The starting design was an antibody Fv modelled against ThiS, a bacterial sulfur carrier protein. Its light-chain loops lay along a strand of the target, while its heavy-chain loops covered a neighbouring helix and reached the sheet beyond. All structures and binding effects described here came from computation, and none was measured.

Target sequence: MQVQVNSEKIEIEEGLTIDKFFFSYANKEARGVALAVNDSVVSRKDWAQTVLHENDRILIITATQGG

Starting design: VH: QVQLVQSGAEVKKPGASVKVSCKASGYTFTDYILNWVRQATGQGLEWMGGMNLEYGYTGYAQKFQGRVTMTTNTAISTAYMELSSLRSEDTAVYYCVRIYLFFDGSPFYTKVEPWGQGTLVTVSS VL: QSVLTQPPSASGTPGQRVTISCSGSSSKIANYFISWYQQLPGTAPKLLIYSNNNRPSGVPDRFSGSKSGTSASLAIGGLQSEDEADYYCAAIFFSEVPRQVFGGGTRLTVL

Folding the sequences together gives this model.
């Protein structure tokens, strides 16, 4: 299925949750990261229970510039 | 520094099994995705499967389903790929490689590095 | 899923610009991140380009990537003899275990 992440359209597995979508290193090294789905912030405690859908708009927001 | 170091070359007979190790250093082993990729002599790269170490998921290419098992020993930051019922067409160099997601301001990126040095597995009668 | 197609070979002379294509069987390549790898004889692949057009630290700026519609391209400007290698594209698919789909590879000869 297709979703939008910041400005990029990407193909992902159907039924993926936010925690599985936001896999690996970024979860650990970007502690100041916030996620919004369709303009609504999703708190980290809810990531495992939030299923992504076709054409969802995901915004990844960092607290600091650069990686 | 970040690196993946694989076990040495192996020679196997048809029908045997092989277990290749991949030891990680310079990063937190369980925070990343690991892929296994092979390359037969003079051929291209072929994805075999991978491991989401953070969540404990493992996925295999359908071609290898039933013959491949990927495991870890997190105490020593080591991943393993075991391929059973070996055939001559399994003669290849086997690589482990890390996949990770990172963010640089706005942009969202996926990187595929480092690669292990490769492990030659030769299957011959 | 789509097979990524690359020309089996390419060639150029020192100082020239060479382009290697990577095409999918559908418009879906536009929705994938494309990586490019350089593989010198007898060595592991090395990341040249990630996420379509980004260079890792230590990769010279004469290497560039682009993606448009159903295809991606690797360009090598100022061709050097050490650029003689095999080059692979790969698409990244997001799933519980992210995976790669590889192109068939392109053997670049520096004449």
């Amino acid at each position: 299925m297709q979703v939008q992440v910041n400005s990029e359209k990407i193909e992902i597995e159907e039924g993926l949750t936010i925690d599985k979508f936001f896999f690996s290193y970024a979860n650990k090294e970007a502690r100041g990261v916030a996620l919004a789905v369709n303009d609504s912030v999703v708190s980290r405690k809810d990531w495992a229970q939030t299923v992504l859908h076709e054409n969802d708009r995901i915004l990844i927001i960092t607290a600091t510039q650069g990686g | 520094q970040v690196q993946l170091v694989q076990s040495g070359a192996e020679v196997k007979k048809p029908g045997a099994s092989v277990k290749v190790s991949c030891k990680a250093s310079g990063y937190t082993f369980t925070d990343y995705i690991l892929n296994w990729v092979r390359q037969a002599t003079g051929q291209g790269l072929e994805w075999m499967g991978g491991m989401n170490l953070e969540y404990g998921y493992t996925g295999y290419a359908q071609k290898f389903q039933g013959r491949v098992t990927m495991t870890t020993n997190t105490a020593i930051s080591t991943a393993y790929m075991e391929l059973s019922s070996l055939r001559s067409e399994d003669t290849a160099v086997y690589y482990c490689v890390r996949i990770y997601l990172f963010f640089d301001g706005s942009p969202f990126y996926t990187k595929v590095e480092p690669w292990g040095q490769g492990t030659l597995v030769t299957v011959s009668s | 899923q789509s097979v990524l197609t690359q020309p089996p070979s390419a060639s150029g002379t020192p100082g020239q610009r060479v382009t290697i294509s990577c095409s999918g069987s559908s418009s879906k390549i536009a929705n994938y991140f494309i990586s490019w790898y350089q593989q010198l004889p007898g060595t592991a692949p090395k990341l040249l380009i990630y996420s379509n057009n980004n260079r890792p630290s230590g990769v010279p700026d004469r290497f560039s990537g682009s993606k448009s519609g159903t295809s991606a391209s690797l360009a090598i400007g100022g061709l050097q003899s050490e650029d003689e290698a095999d080059y692979y594209c790969a698409a990244i698919f997001f799933s519980e275990v992210p995976r790669q789909v590889f192109g068939g590879g392109t053997r670049l000869t520096v004449l």

Binder residues carry H: or L: for the heavy or light chain, and target residues have no prefix. Numbering runs sequentially along each chain and follows no antibody scheme.

On the helix, F23 was surrounded by H:I33, H:I99, H:L101, L:F94 and L:P98, while K20 formed a salt bridge with L:E96. Along the strand, L:N31 and L:F94 made backbone hydrogen bonds with E11 and E13 respectively, and L:F33, L:F93 and L:F94 covered the stretch around I10 and I12. H:F103 and H:F108, in CDR-H3, reached I60. Each mutant was built on the working design, meaning the best one so far, and compared with it.

Upon H:G105D + L:P98L, the complex was predicted to form less readily. H:G105 had only grazed T62, whereas L:P98 had rested against F23. The mutant could not be placed reliably on the target. Glycine and proline both shape loops in ways other residues do not, so either replacement may have disturbed a loop.

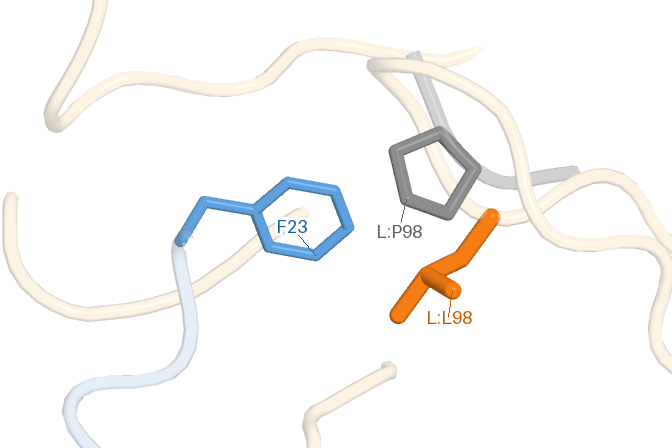
L:P98L is shown beside F23, with the old side chain gray, the new one orange and the target residue blue. Only one of the repeated predictions is pictured each time, with dashes for its possible hydrogen bonds; the text follows the consensus of the predictions, so the two can differ.

H:Y100W likely favored complex formation, by the prediction, and was carried into the working design. The tyrosine had brushed F23 and S24. The tryptophan brushed only S24, and the backbone hydrogen bond from H:S106 to N6 disappeared, so the contacts did not explain the gain.

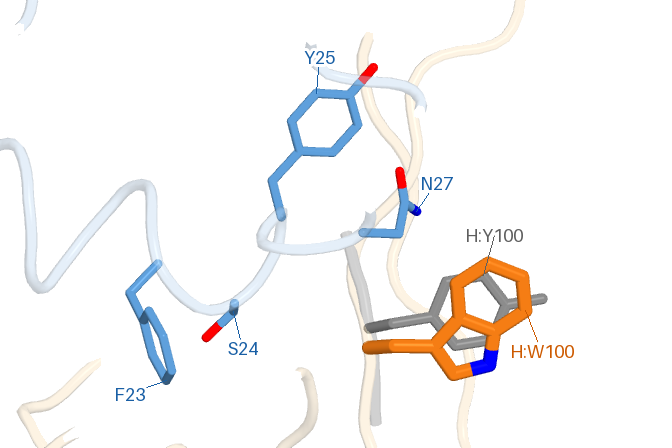
H:Y100W is shown with F23, S24, Y25 and N27.

The modelled interaction of the H:F103Y mutant lost strength against the working design. The phenylalanine had lain against Y25, I60 and T62. Tyrosine kept I60 and T62 but lost Y25, and a new contact between H:D31 and K28 did not compensate. The added hydroxyl may have been poorly accommodated on this largely nonpolar patch.

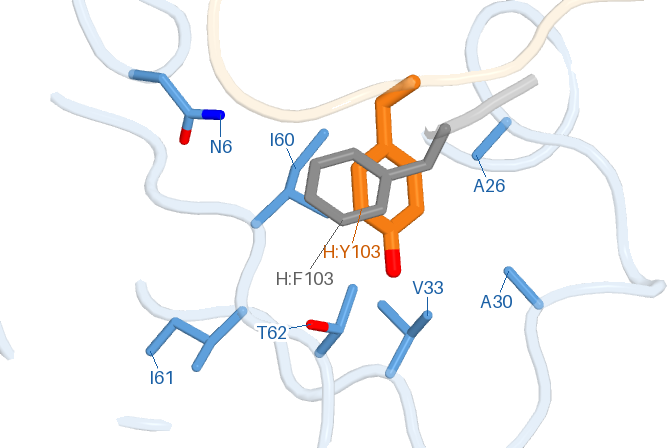
H:F103Y is shown among target residues including A26, A30, I60 and T62.

Predicted affinity after L:K28R + L:E96Q was reduced. In CDR-L1, arginine preserved the salt bridge that L:K28 had made with E11. In CDR-L3, glutamine kept the backbone hydrogen bond to E13 and still touched K20 but, being neutral, gave up that salt bridge. The lost charge pair was a plausible cause, although L:F93 also slipped off E11 and neither replacement was tested alone.

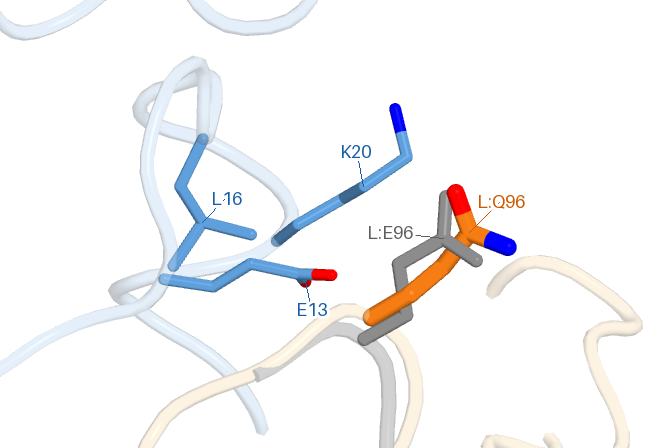
L:E96Q is shown with E13, L16 and K20.

L:F93L was computed to be probably looser than the working design. The ring, in CDR-L3, had stretched across E11, I12 and E13, and no dependable arrangement emerged with leucine. Being hydrophobic was apparently not enough here, and the shorter side chain may have lacked the reach.

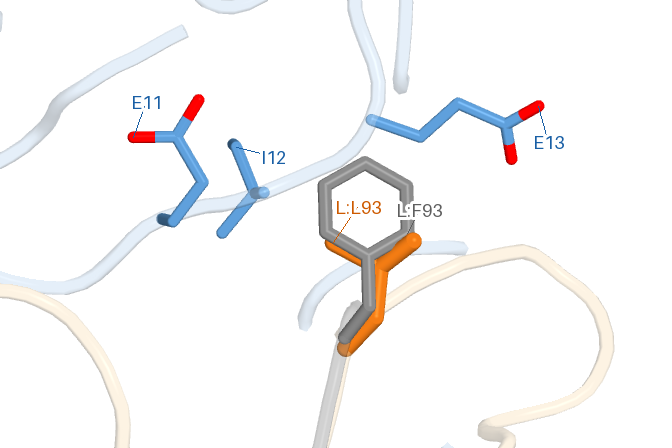
L:F93L is shown against E11, I12 and E13.

H:D31N + H:Y55F appeared detrimental to predicted binding. H:D31, in CDR-H1, had scarcely met A26, and the asparagine made a backbone hydrogen bond with S24. In CDR-H2, phenylalanine settled more fully onto D19 and F23 than tyrosine had. Elsewhere, H:W100 reached A26, L:F33 reached E8 and H:S106 regained its bond to N6. These gains left the decline unexplained, a reminder that added contacts need not mean a better design.

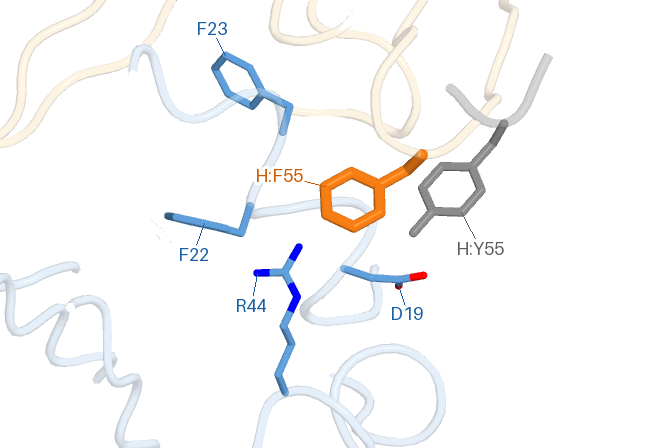
H:Y55F is shown with D19, F22, F23 and R44.

Upon H:L101I + L:F94L, the complex was predicted to form far less readily. H:L101 had leaned on Y25, while L:F94 had covered I10, I12 and F21 and paired its backbone with E13. The mutant yielded no trustworthy placement. Leucine may have underfilled that hydrophobic patch, though isoleucine, which branches close to the backbone, could also have strained CDR-H3.

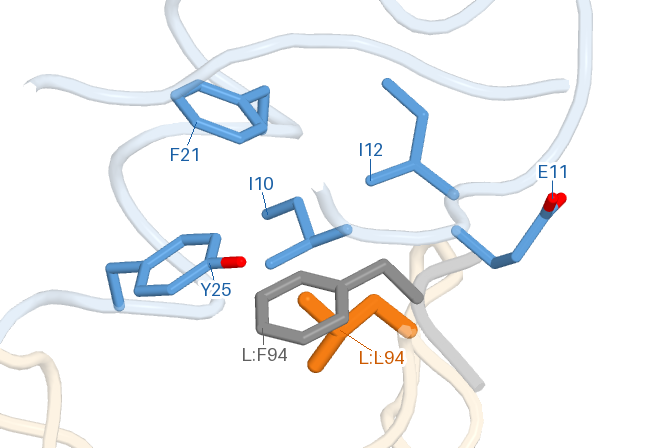
L:F94L is shown with I10, E11, I12, F21 and Y25.

H:D31E + H:I33L likely disfavored complex formation, and by a wide computed margin. H:D31 had lightly touched A26, and H:I33 had sat against F23. Both replacements preserved chemical character while changing length or branching, which suggested that shape mattered in CDR-H1. Without a reliable model of the complex, the cause stayed open.

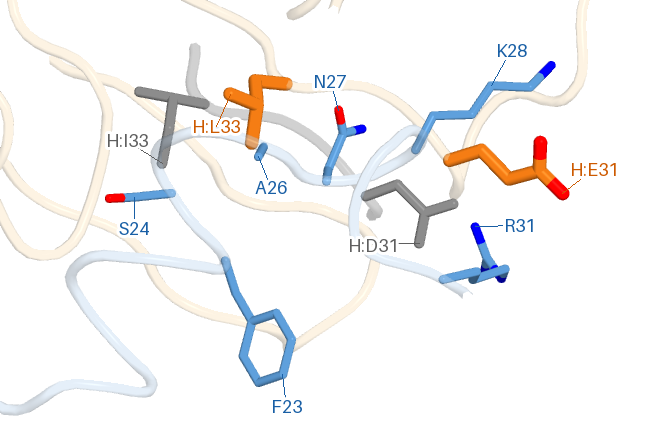
H:D31E + H:I33L is shown near target residues including F23, S24, A26 and K28.

The modelled interaction of the H:D31L + H:Y55I mutant lost a great deal of strength, and its position on the target was uncertain. The original residues had made only glancing contacts, H:D31 with A26 and H:Y55 with D19 and F23. Those contacts did not account for so large a loss.

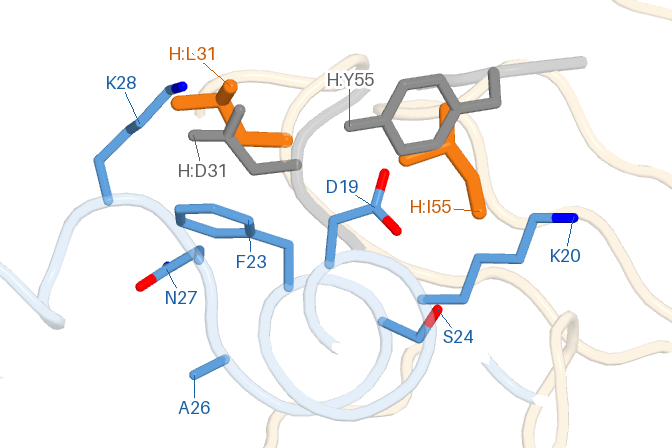
H:D31L + H:Y55I is shown near target residues including D19, F23, A26 and K28.

Predicted affinity after L:F94V was reduced, and no convincing bound arrangement was found. This mutant isolated the residue that had spanned I10, I12 and F21. Valine can make the same backbone hydrogen bonds but offers much less surface, so the result pointed to a need for a large side chain, in keeping with the earlier leucine mutant.

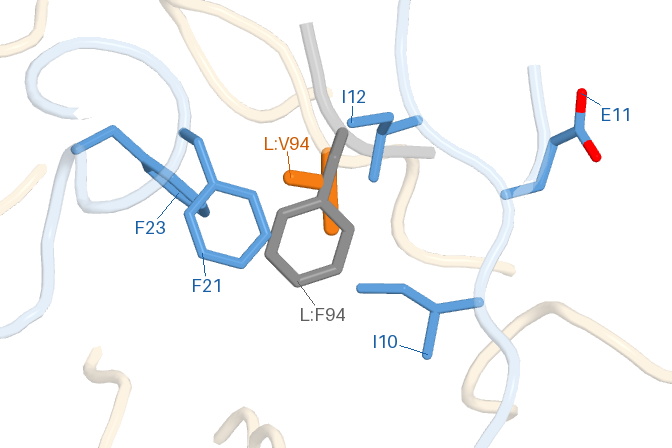
L:F94V is shown with I10, E11, I12, F21 and F23.

L:N31S came out of the calculation as probably looser than the working design. The asparagine, in CDR-L1, had hydrogen-bonded to Q2, lain along K9, I10 and E11, and paired its backbone with E11. The contacts of serine could not be established. It may have been too short to reach Q2 and steady the loop against the strand.

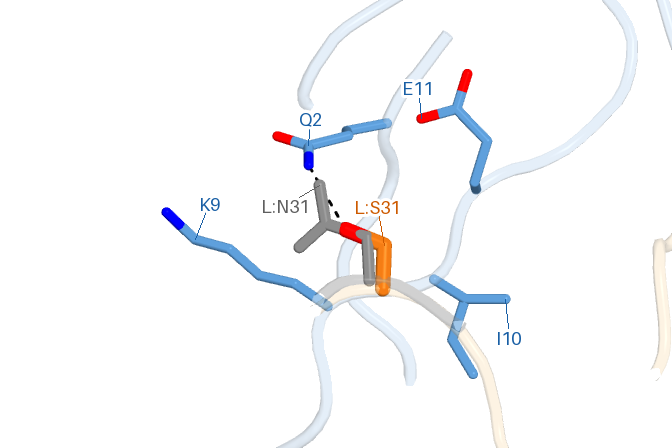
L:N31S is shown with Q2, K9, I10 and E11.

H:L101N + L:F33L appeared strongly beneficial to predicted binding, and both replacements joined H:Y100W in the working design. The binder shifted on the target. Where H:L101 had touched Y25, asparagine lay against A26 and N27 and hydrogen-bonded to N27, plausibly a better match for this polar loop. L:L33 kept the phenylalanine's contact with I10 and added E8.

The shift reached well beyond these positions. H:D31 met K28, H:N52 bonded to the backbone of F23, and L:F94 gained a backbone pairing with E11. Meanwhile H:I33 left F23, H:F108 left V5 and L:F93 left I12. The gain may have come from this whole rearrangement, and neither replacement could be credited alone.

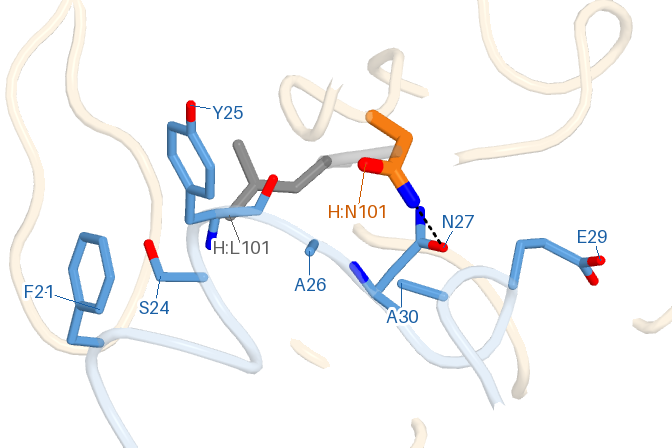
H:L101N is shown among target residues including Y25, A26 and N27.

Upon L:L33N + L:R99H, the complex was expected to form far less readily. Leucine had covered E8 and I10, whereas asparagine made no lasting contact, and neither did L:R99 or its histidine replacement. L:F94 lost its backbone bond to E11 and H:N101 left A26, although H:N101 found the backbone of S24 and L:F93 reached I12 and E13. Removing the nonpolar cover from I10 may have loosened the strand pairing, but an indirect effect of L:R99H remained possible.

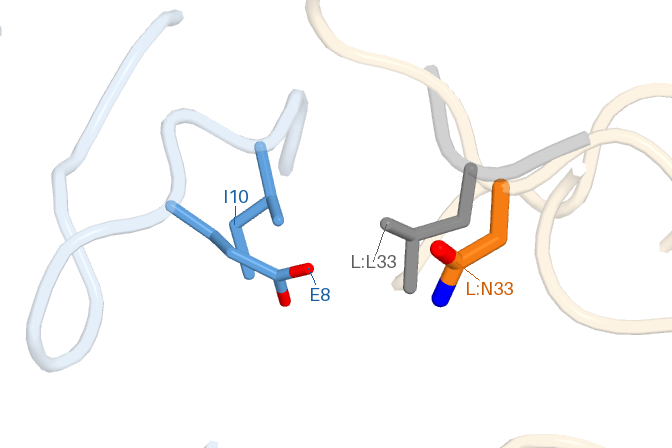
L:L33N is shown with E8 and I10.

H:Y55N + H:Y109I likely disfavored complex formation, with a large predicted loss. H:Y55 had by now been resting on F23, which the smaller asparagine hardly reached. Neither tyrosine nor isoleucine at H:109 held a steady contact. Elsewhere, H:D31 left K28 and L:S95 gained a hydrogen bond to E13. Lost aromatic packing could have contributed, as could a change in the internal support of CDR-H3.

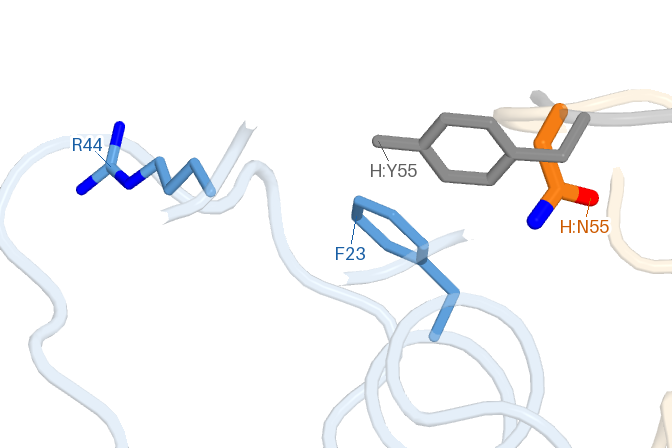
H:Y55N is shown with F23 and R44.

The modelled interaction of the L:L33R + L:S95Y mutant was far weaker than that of the working design, with no reliable placement. L:L33 had lain on E8 and I10, and L:S95 had touched E13 while making a backbone hydrogen bond with S24. Arginine may have suited I10 poorly despite the acidic E8 nearby, or tyrosine may have been too bulky for the serine's place.

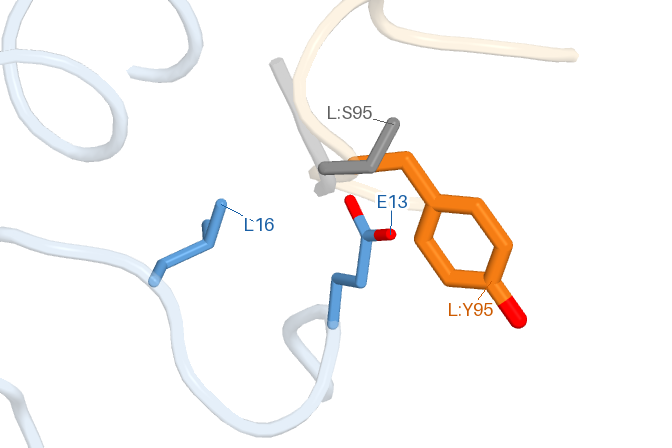
L:S95Y is shown with E13 and L16.

Predicted affinity after H:Y57W + L:F93K improved, and both replacements were kept. H:Y57 had hydrogen-bonded to D19 and touched K20. Tryptophan traded that bond for broader packing across D19, K20 and F23. L:F93 had been touching only E11, whereas lysine ran along E11, I12 and E13 and formed a salt bridge with E13. Its length and charge plausibly suited this acidic stretch in a way leucine had not. The gain came despite the loss of the L:K28 salt bridge to E11 and the L:S95 contact with E13, and it could not be divided between the replacements.

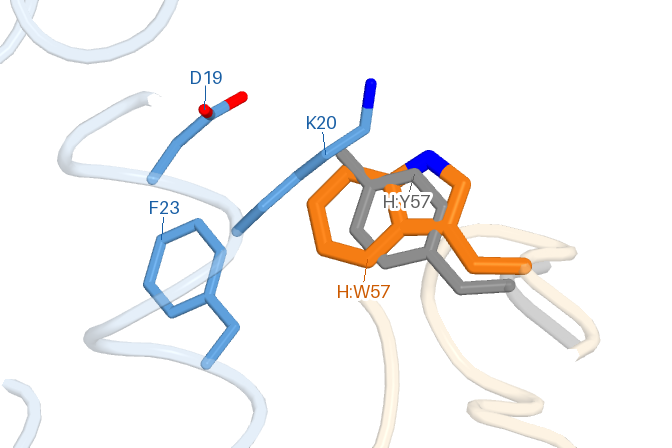
H:Y57W is shown with D19, K20 and F23.

That mutant was the best design overall, carrying H:Y57W + H:Y100W + H:L101N + L:F33L + L:F93K. It was predicted to bind far better than the start, and its interface was modelled with confidence.

Final design: VH: QVQLVQSGAEVKKPGASVKVSCKASGYTFTDYILNWVRQATGQGLEWMGGMNLEYGWTGYAQKFQGRVTMTTNTAISTAYMELSSLRSEDTAVYYCVRIWNFFDGSPFYTKVEPWGQGTLVTVSS VL: QSVLTQPPSASGTPGQRVTISCSGSSSKIANYLISWYQQLPGTAPKLLIYSNNNRPSGVPDRFSGSKSGTSASLAIGGLQSEDEADYYCAAIKFSEVPRQVFGGGTRLTVL

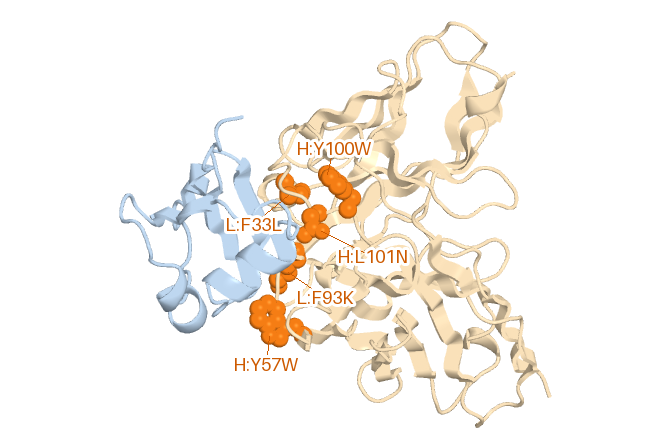
The whole final complex is shown with the target pale blue, the binder pale orange and the side chains that differ from the start as orange spheres.

Taken together, the predictions favored a binder that held the strand, the helix and the following loop of ThiS at once. Along the strand, they favored backbone pairing from L:N31 and L:F94 to E11 and E13, with asparagine retained at L:31 and a large aromatic at L:94 over I10, F21 and Y25. Paired replacements also supported a nonpolar leucine at L:33 and a long, positive side chain at L:93 near E13.

On the helix, the favored design placed aromatics at H:55 and H:57 around F23. H:F102 and H:F103 paired their backbones with Y25, and the ring of H:F103 reached I60. The following loop met mainly polar partners: H:N101 at A26 and N27, H:D31 at K28, H:Y32 at E29 and H:E54 at R31. Tryptophan was preferred at H:100, for reasons the contacts did not reveal.

The clearest things to avoid, each tested alone, were valine at L:94, serine at L:31, leucine at L:93 and tyrosine at H:103. With less certainty, because the replacements came in pairs, the predictions also argued against a polar or charged residue at L:33, loss of the ring at H:55, added bulk at L:95 and changes to H:D31.